Mutational analysis of a minibinder against SadH

The target was the putative oxidoreductase SadH from Actinomycetes.

Target sequence: MQIHDKVFVVTGGGNGMGRQVALEIMRRGGHVAAVDLNENGLADTLQLAQSSTGRMTVHTANVTDRNAIAVLRDEVLMQHPHVDGVINIAGIIHSFAPFEELPIDVTQRVMDVNFWGTVNVCRAFLPILRSRPSAALVNMSSLSALIPFASQTFYGASKGAVKQFSEGLYAEALGTGLTVSTIFPGNISTNLTGNSGVAMIDAKGKKVKATTPEDAGRAIVDGIERSKFRILVGSDARLLDRLVRLAPRWATGMIARQMASVL

Starting binder sequence: HKTEEEFAAAFAEMIADLKEVMKEIIEESGLDDGDADSISPEELAAKLQEKLPGMSPEEAEVLAEYLMGDGLSDFLEFLND

The two are predicted to dock like this:
């Protein structure tokens, strides 16, 4: 789906990849309703978008609150003539720890935000998206939904639920004007100063390349334009996706052994 | 407290090490210079098990078949990325 003159709702737009997706849509002449819980982060995203010709509005909402999402939908439609895309990026991760060490309320919170938060937004906006001649629904999963990482077990489960839900919605949308995409980011650099291709130092002191948040934002929006079924972000994600399809048991064990040195 | 930075650094190291091992396997097998006929699928599977600890014979056969067929160009593209 082309980005120019299209209206996108972006959750998690107050920081990180959600911010970068929102800004990239704006650079391509799209319009954004940016949604986040953090008002200050949204204000920062709006300020960064000022050089773009598109329109950005900001909306404070908790995706876990179904009533707040219904209000959000009405607010977005008062400020934008329609919604052509919804991009669910809002999410949280638990502390890196074995499953047995995670309090139940932490696991419930991760599921409530990552999965049920995505479902709430989808339920509110799907009727609007289906009314368009062409529309996009895009949900952020994780590489950890494709191959498990020790100490991220429940986070991976929550993102696996998002993946299965999103791919089910894709199947239900066949033969309609609605495309459904799922995003699988790999290792994304936390350096937000705009340095593309900044080398990271591995645990042995060697320089390695990691995807910047800006590069991730471009890759995600490119995948939306191309209506990709799965948007794999980073060469690391593409490699591991391939290996897990061919040798899932071995790949899971290999990652557990390699990651044990930092756990 | 393990941080996102520590996890990201360990992950990046794992990917780099895996790339090096895969490059070594491809070079030693002759696959990268179009000399794939110099190694049998059984020989490549044995090499995969030798270089990739914990891989079962069945998993090695699946990966060897993939690398000797349609999958080689994908892996070469990724390994040089």
């Amino acid at each position: 789906m082309q980005i120019h003159d299209k209206v996108f709702v972006v959750t998690g737009g107050g920081n990180g990849m959600g911010r970068q997706v929102a800004l990239e849509i704006m650079r391509r002449g799209g319009h954004v309703a940016a949604v986040d819980l953090n008002e200050n982060g949204l204000a920062d995203t709006l300020q960064l978008a000022q050089s773009s010709t598109g329109r950005m509005t900001v909306h404070t909402a908790n995706v876990t609150d179904r009533n707040a999402i219904a209000v959000l939908r009405d607010e977005v439609l008062m400020q934008h003539p329609h919604v052509d895309g919804v991009i669910n990026i809002a999410g949280i991760i638990h502390s890196f720890a074995p499953f047995e060490e995670l309090p139940i309320d932490v696991t419930q919170r991760v599921m409530d935000v990552n999965f049920w938060g995505t479902v709430n937004v989808c339920r509110a906006f799907l009727p609007i998206l289906r009314s368009r001649p062409s529309a996009a629904l895009v949900n952020m999963s994780s590489l950890s939904a494709l191959i498990p990482f020790a100490s991220q077990t429940f986070y991976g489960a929550s993102k696996g639920a998002v993946k299965q839900f999103s791919e089910g919605l894709y199947a239900e949308a066949l033969g309609t004007g609605l495309t459904v995409s799922t995003i699988f980011p790999g290792n994304i650099s936390t350096n937000l100063t705009g340095n593309s291709g900044v080398a990271m130092i591995d645990a042995k002191g060697k320089k390695v390349k990691a995807t910047t948040p800006e590069d991730a934002g471009r890759a995600i929006v490119d995948g939306i334009e191309r209506s990709k079924f799965r948007i794999l972000v980073g060469s690391d994600a593409r490699l591991l996706d391939r290996l897990v399809r061919l040798a899932p048991r071995w790949a899971t064990g290999m990652i557990a052994r390699q990651m044990a040195s930092v756990l | 407290h393990k941080t996102e930075e520590e996890f990201a650094a360990a992950f990046a190291e794992m990917i780099a090490d895996l790339k090096e091992v895969m490059k070594e396997i491809i070079e030693e097998s002759g696959l990268d210079d179009g000399d794939a006929d110099s190694i049998s699928p059984e020989e490549l599977a044995a090499k995969l098990q030798e270089k990739l600890p914990g891989m079962s014979p069945e998993e090695a056969e699946v990966l060897a078949e993939y690398l000797m067929g349609d999958g080689l160009s994908d892996f070469l593209e990724f390994l040089n990325d």

All structures described here, and every gain, loss or unchanged result, were computational predictions rather than measurements.

The first variant was E4P/E13R. In the starting binder, which served as the current lead, Glu4 lay against target Phe96, while Glu13 paired with target Lys204 but sat near the like-charged Asp202. The variant was level with the lead by the score and was not retained. Both new side chains only grazed the target, and binder Glu20 took over the salt bridge to Lys204, possibly compensating.

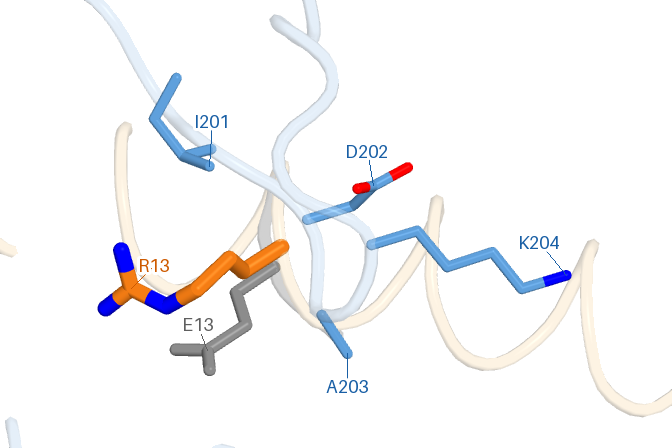
E13R beside target Ile201, Asp202, Ala203 and Lys204, with the old side chain in gray, the new one in orange and target residues in blue. These views use one predicted model apiece and draw its polar contacts as dashes; a bond that most other predictions lack is treated as absent in the text.

F11Y/E13K changed binder Glu13 along with Phe11, which nestled among target Leu143, Phe149, Asn187, Asp236, Leu240 and Met259. The score did not separate it from the lead, which stood. Tyr11 preserved those contacts and added a hydrogen bond to Asp236. Lys13 found no stable partner, and links to target Asn187 and Arg238 were lost elsewhere, perhaps offsetting any gain.

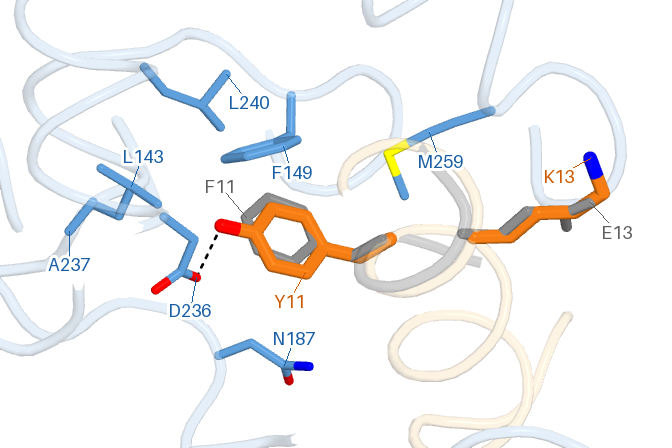
F11Y/E13K, with target residues including Phe149, Asp236 and Leu240.

A8S/F11Y paired the same tyrosine with a mutation of binder Ala8, whose backbone hydrogen-bonded to target Asn187. The result was comparable to the lead and was set aside. Ser8 also bonded to Asn187, and Tyr11 again reached target Asp236. Both hydroxyls appeared to be accommodated without a net benefit.

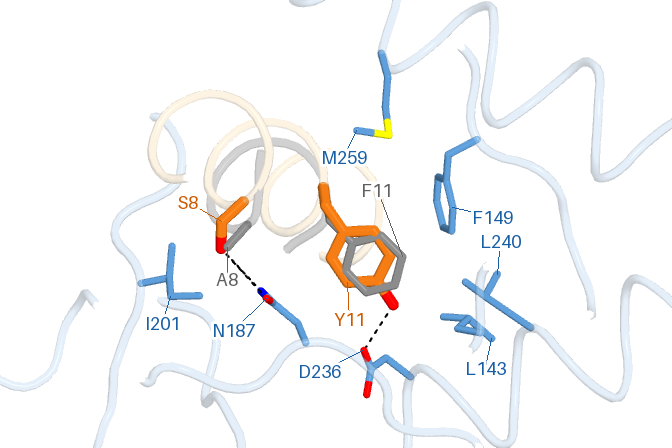
A8S/F11Y, with target residues including Asn187, Asp236 and Met259.

A8L/F75Y altered binder Ala8 together with Phe75, which rested on target Leu239, Arg242 and Leu243. It was inferior by the score and was discarded. Leu8 touched target Asn187 and Met200 without the former hydrogen bond, Tyr75 kept only Leu239, and binder Leu18 lost Leu243. A hydroxyl may have suited this largely hydrophobic patch poorly, although the bulk of Leu8 could also have been responsible.

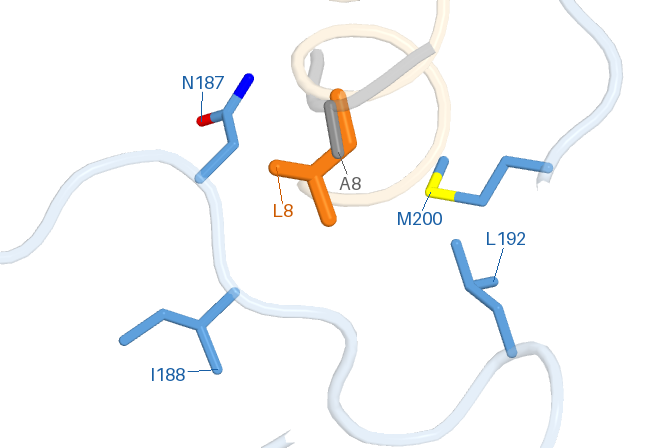
A8L near target Asn187, Ile188, Leu192 and Met200.

F7R/M55L replaced binder Phe7, which contacted target Phe96, Phe149, Gln152 and Met259, and binder Met55, which leaned on target Trp250. The score was essentially unchanged, as was the lead. Arg7 lay along Phe96 and Val262, and Leu55 maintained the Trp250 contact. The aliphatic stem of arginine may have partly substituted for the ring.

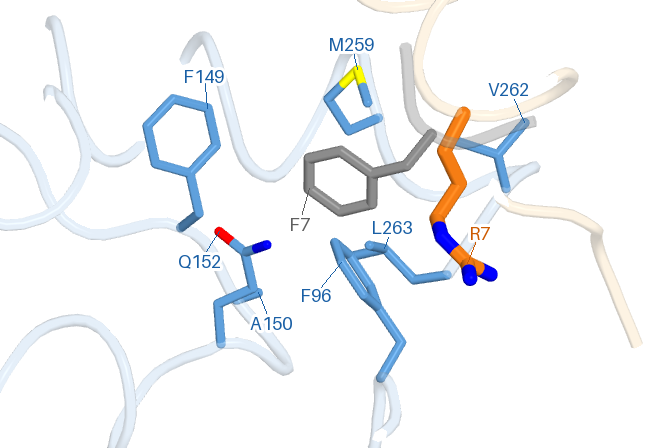
F7R, with target residues including Phe96, Phe149, Met259 and Val262.

In L18H/E59A, the original binder Leu18 had touched target Leu239 and Leu243. Binder Glu59 had contacted target Ala247 and Trp250, formed a salt bridge with Arg249 and hydrogen-bonded to the Trp250 backbone. By the score, this variant was far inferior, and it was rejected. No reliable binding pose emerged, so new contacts could not be assigned. A polar ring facing leucines and the removal of an anchoring carboxylate were both plausible causes.

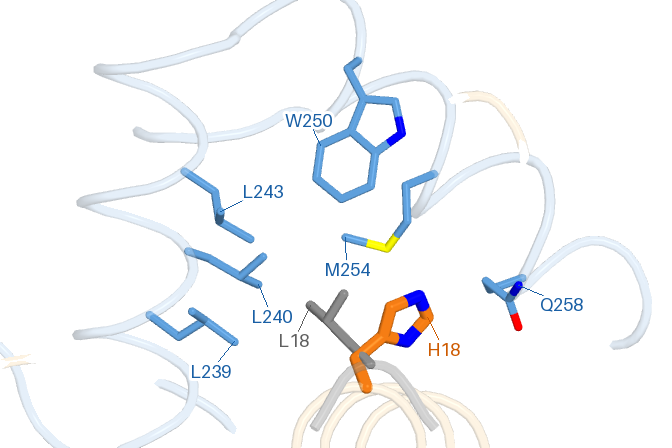
L18H, with target residues including Leu239, Leu243 and Trp250.

F7R/F11Y combined mutations of the two first-helix phenylalanines that had shared target Phe149 and Met259. This pair was superior by the score and became the current lead. Arg7 lay against target Phe96 and Val262, while Tyr11 bonded to Asp236 and kept all the earlier neighbors except Leu143. Satisfying a carboxylate beside a hydrophobic pocket may have helped. However, each mutation had been neutral with other partners, and the contacts did not explain why they succeeded together.

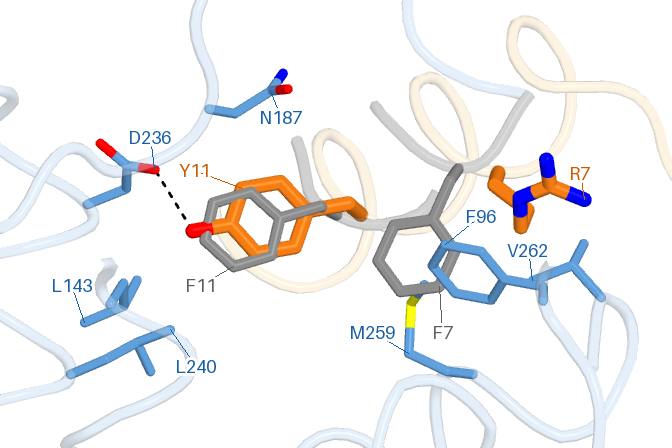
F7R/F11Y, with target residues including Phe96, Asp236, Leu240 and Val262.

A9S/F78I was built on that lead. Binder Ala9 had only skirted target Met200 through Ala203, and binder Phe78 had covered target Arg238, Leu239 and Arg242. The score placed the variant as superior, and it became the current lead with all four mutations. Ser9 hydrogen-bonded to the backbone of target Asp202, and Ile78 kept all three contacts. Binder Ala12 gained target Ile201, while binder Tyr66 lost its hydrogen bond to Arg242. Closer engagement of the strand around Ile201 was a possible reason, though neither mutation was tested alone.

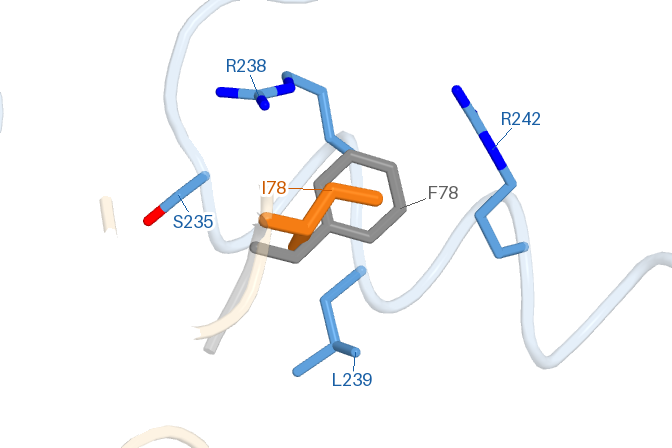
F78I beside target Ser235, Arg238, Leu239 and Arg242.

Y66V/E77M changed binder Tyr66, then resting on target Leu246, and binder Glu77, which had no persistent contact. It matched the lead and was not adopted. Val66 still reached Leu246, and Met77 remained unengaged, suggesting that a smaller hydrophobic group sufficed at position 66.

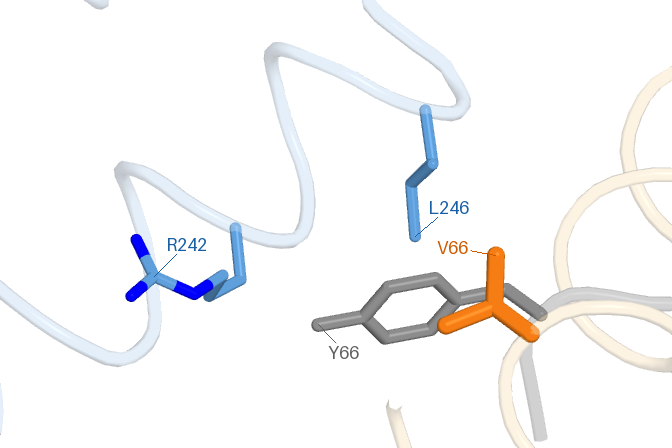
Y66V beside target Arg242 and Leu246.

K2H/A36K involved two binder loop residues, neither of which consistently touched the target in the lead. The effect on the score was neutral, and the lead was kept. His2 bonded to the backbone of target Ser261 and contacted Val262, whereas Lys36 made no lasting contact. Interactions so near both chain ends may have contributed little.

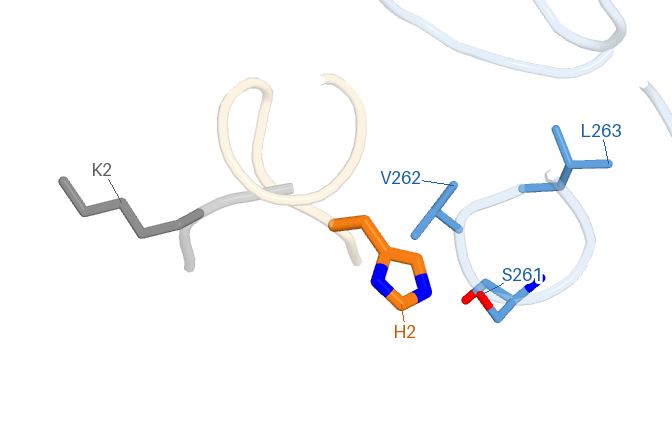
K2H near target Ser261, Val262 and Leu263, with the old binder superimposed on the new pose.

L18I/I78M exchanged two aliphatic binder residues, Leu18 facing target Leu239 and Leu243, and Ile78 facing target Arg238, Leu239 and Arg242. Neither superior nor inferior, it was not carried forward. Ile18 contacted target Trp250 instead, and Met78 kept only the arginines, while binder Lys19 picked up Leu239. Hydrophobic contact seemed to have been redistributed at little cost.

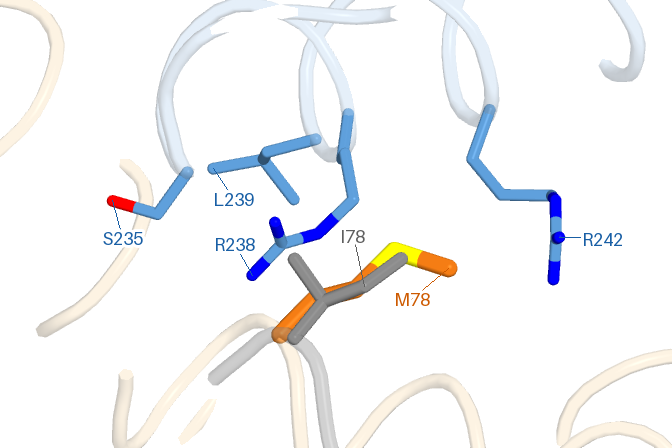
I78M beside target Ser235, Arg238, Leu239 and Arg242.

R7F/E77K restored phenylalanine in place of binder Arg7, which lay on target Phe96 and Val262, and reversed the charge of the unengaged Glu77. The score showed no clear difference, so Arg7 and Glu77 stayed. Phe7 contacted target Phe96, Gln152 and Met259, and Lys77 had no steady partner. Arginine therefore appeared dispensable in this background.

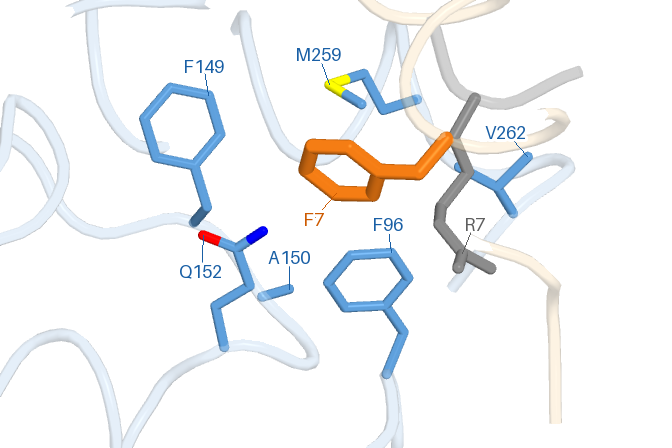
R7F, with target residues including Phe96, Gln152, Met259 and Val262.

L18K/V62W mutated binder Leu18, the partner of target Leu239 and Leu243, and binder Val62, which sat on target Leu246. The lead was retained, the variant being inferior by the score. Lys18 reached target Met254 instead, Trp62 scarcely met Leu246, and binder Phe75 lost Leu243. A charge in hydrophobic surroundings, an oversized ring, or both may have disturbed the fit.

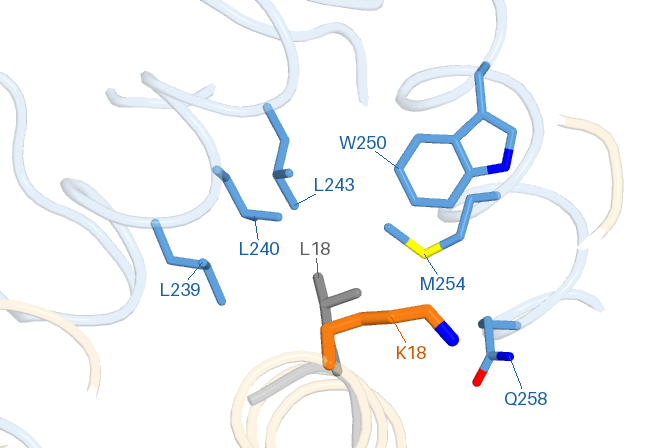
L18K, with target residues including Leu239, Leu243 and Met254.

S9N/I78D replaced binder Ser9, which bonded to the target Asp202 backbone, and binder Ile78, which lay across target Arg238, Leu239 and Arg242. It scored on a par with the lead and was not taken up. Asn9 contacted target Ile201, and Asp78 formed salt bridges with both arginines, but binder Asp74 lost its bridge to Arg242. The new interactions probably just replaced old ones.

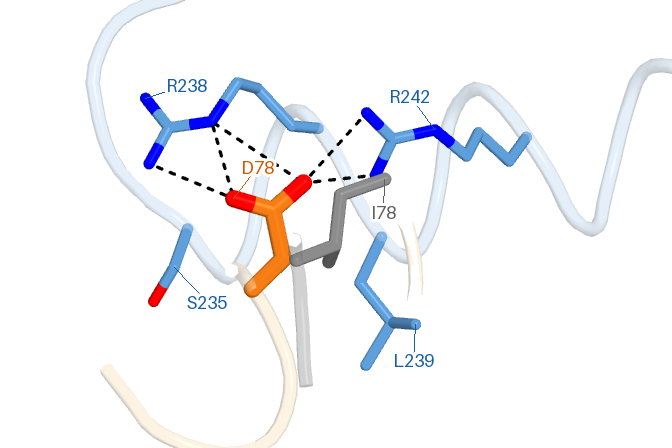
I78D beside target Ser235, Arg238, Leu239 and Arg242.

The best design overall was F7R/A9S/F11Y/F78I, which was superior to the starting binder by the score and had a confidently predicted interface.

Final binder sequence: HKTEEERASAYAEMIADLKEVMKEIIEESGLDDGDADSISPEELAAKLQEKLPGMSPEEAEVLAEYLMGDGLSDFLEILND

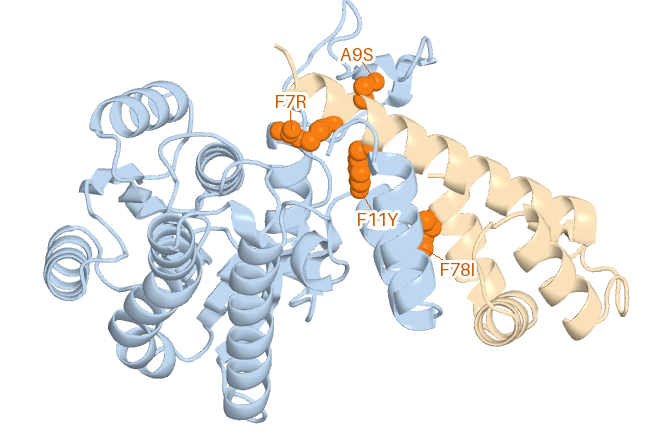
The final complex, with the target in pale blue, the binder in pale orange and the side chains that differ from the start as orange spheres.

Taken together, the predictions favored a hydrophobic center with polar contacts around it. Binder position 11 carried an aromatic ring among target Phe149, Leu240 and Met259, with tyrosine also reaching Asp236. Binder Met14 and Ile15 extended this surface, and an aliphatic residue at 18, Val62 and Phe75 covered the target helix bearing Leu239, Leu243 and Leu246. Binder Leu52 and Met55 flanked target Trp250, beside the salt bridge from binder Glu59 to target Arg249.

At the margins, the predictions were consistent with a small polar residue at binder position 9 near target Ile201 and Asp202, and with acids at binder positions 74 and 81 facing target Arg242 and Arg238. Binder positions 7, 13, 66, 77 and 78 tolerated varied side chains. The changes to avoid were histidine or lysine at 18, loss of Glu59, tryptophan at 62, tyrosine at 75 and leucine at 8, although each was disfavored only as part of a pair.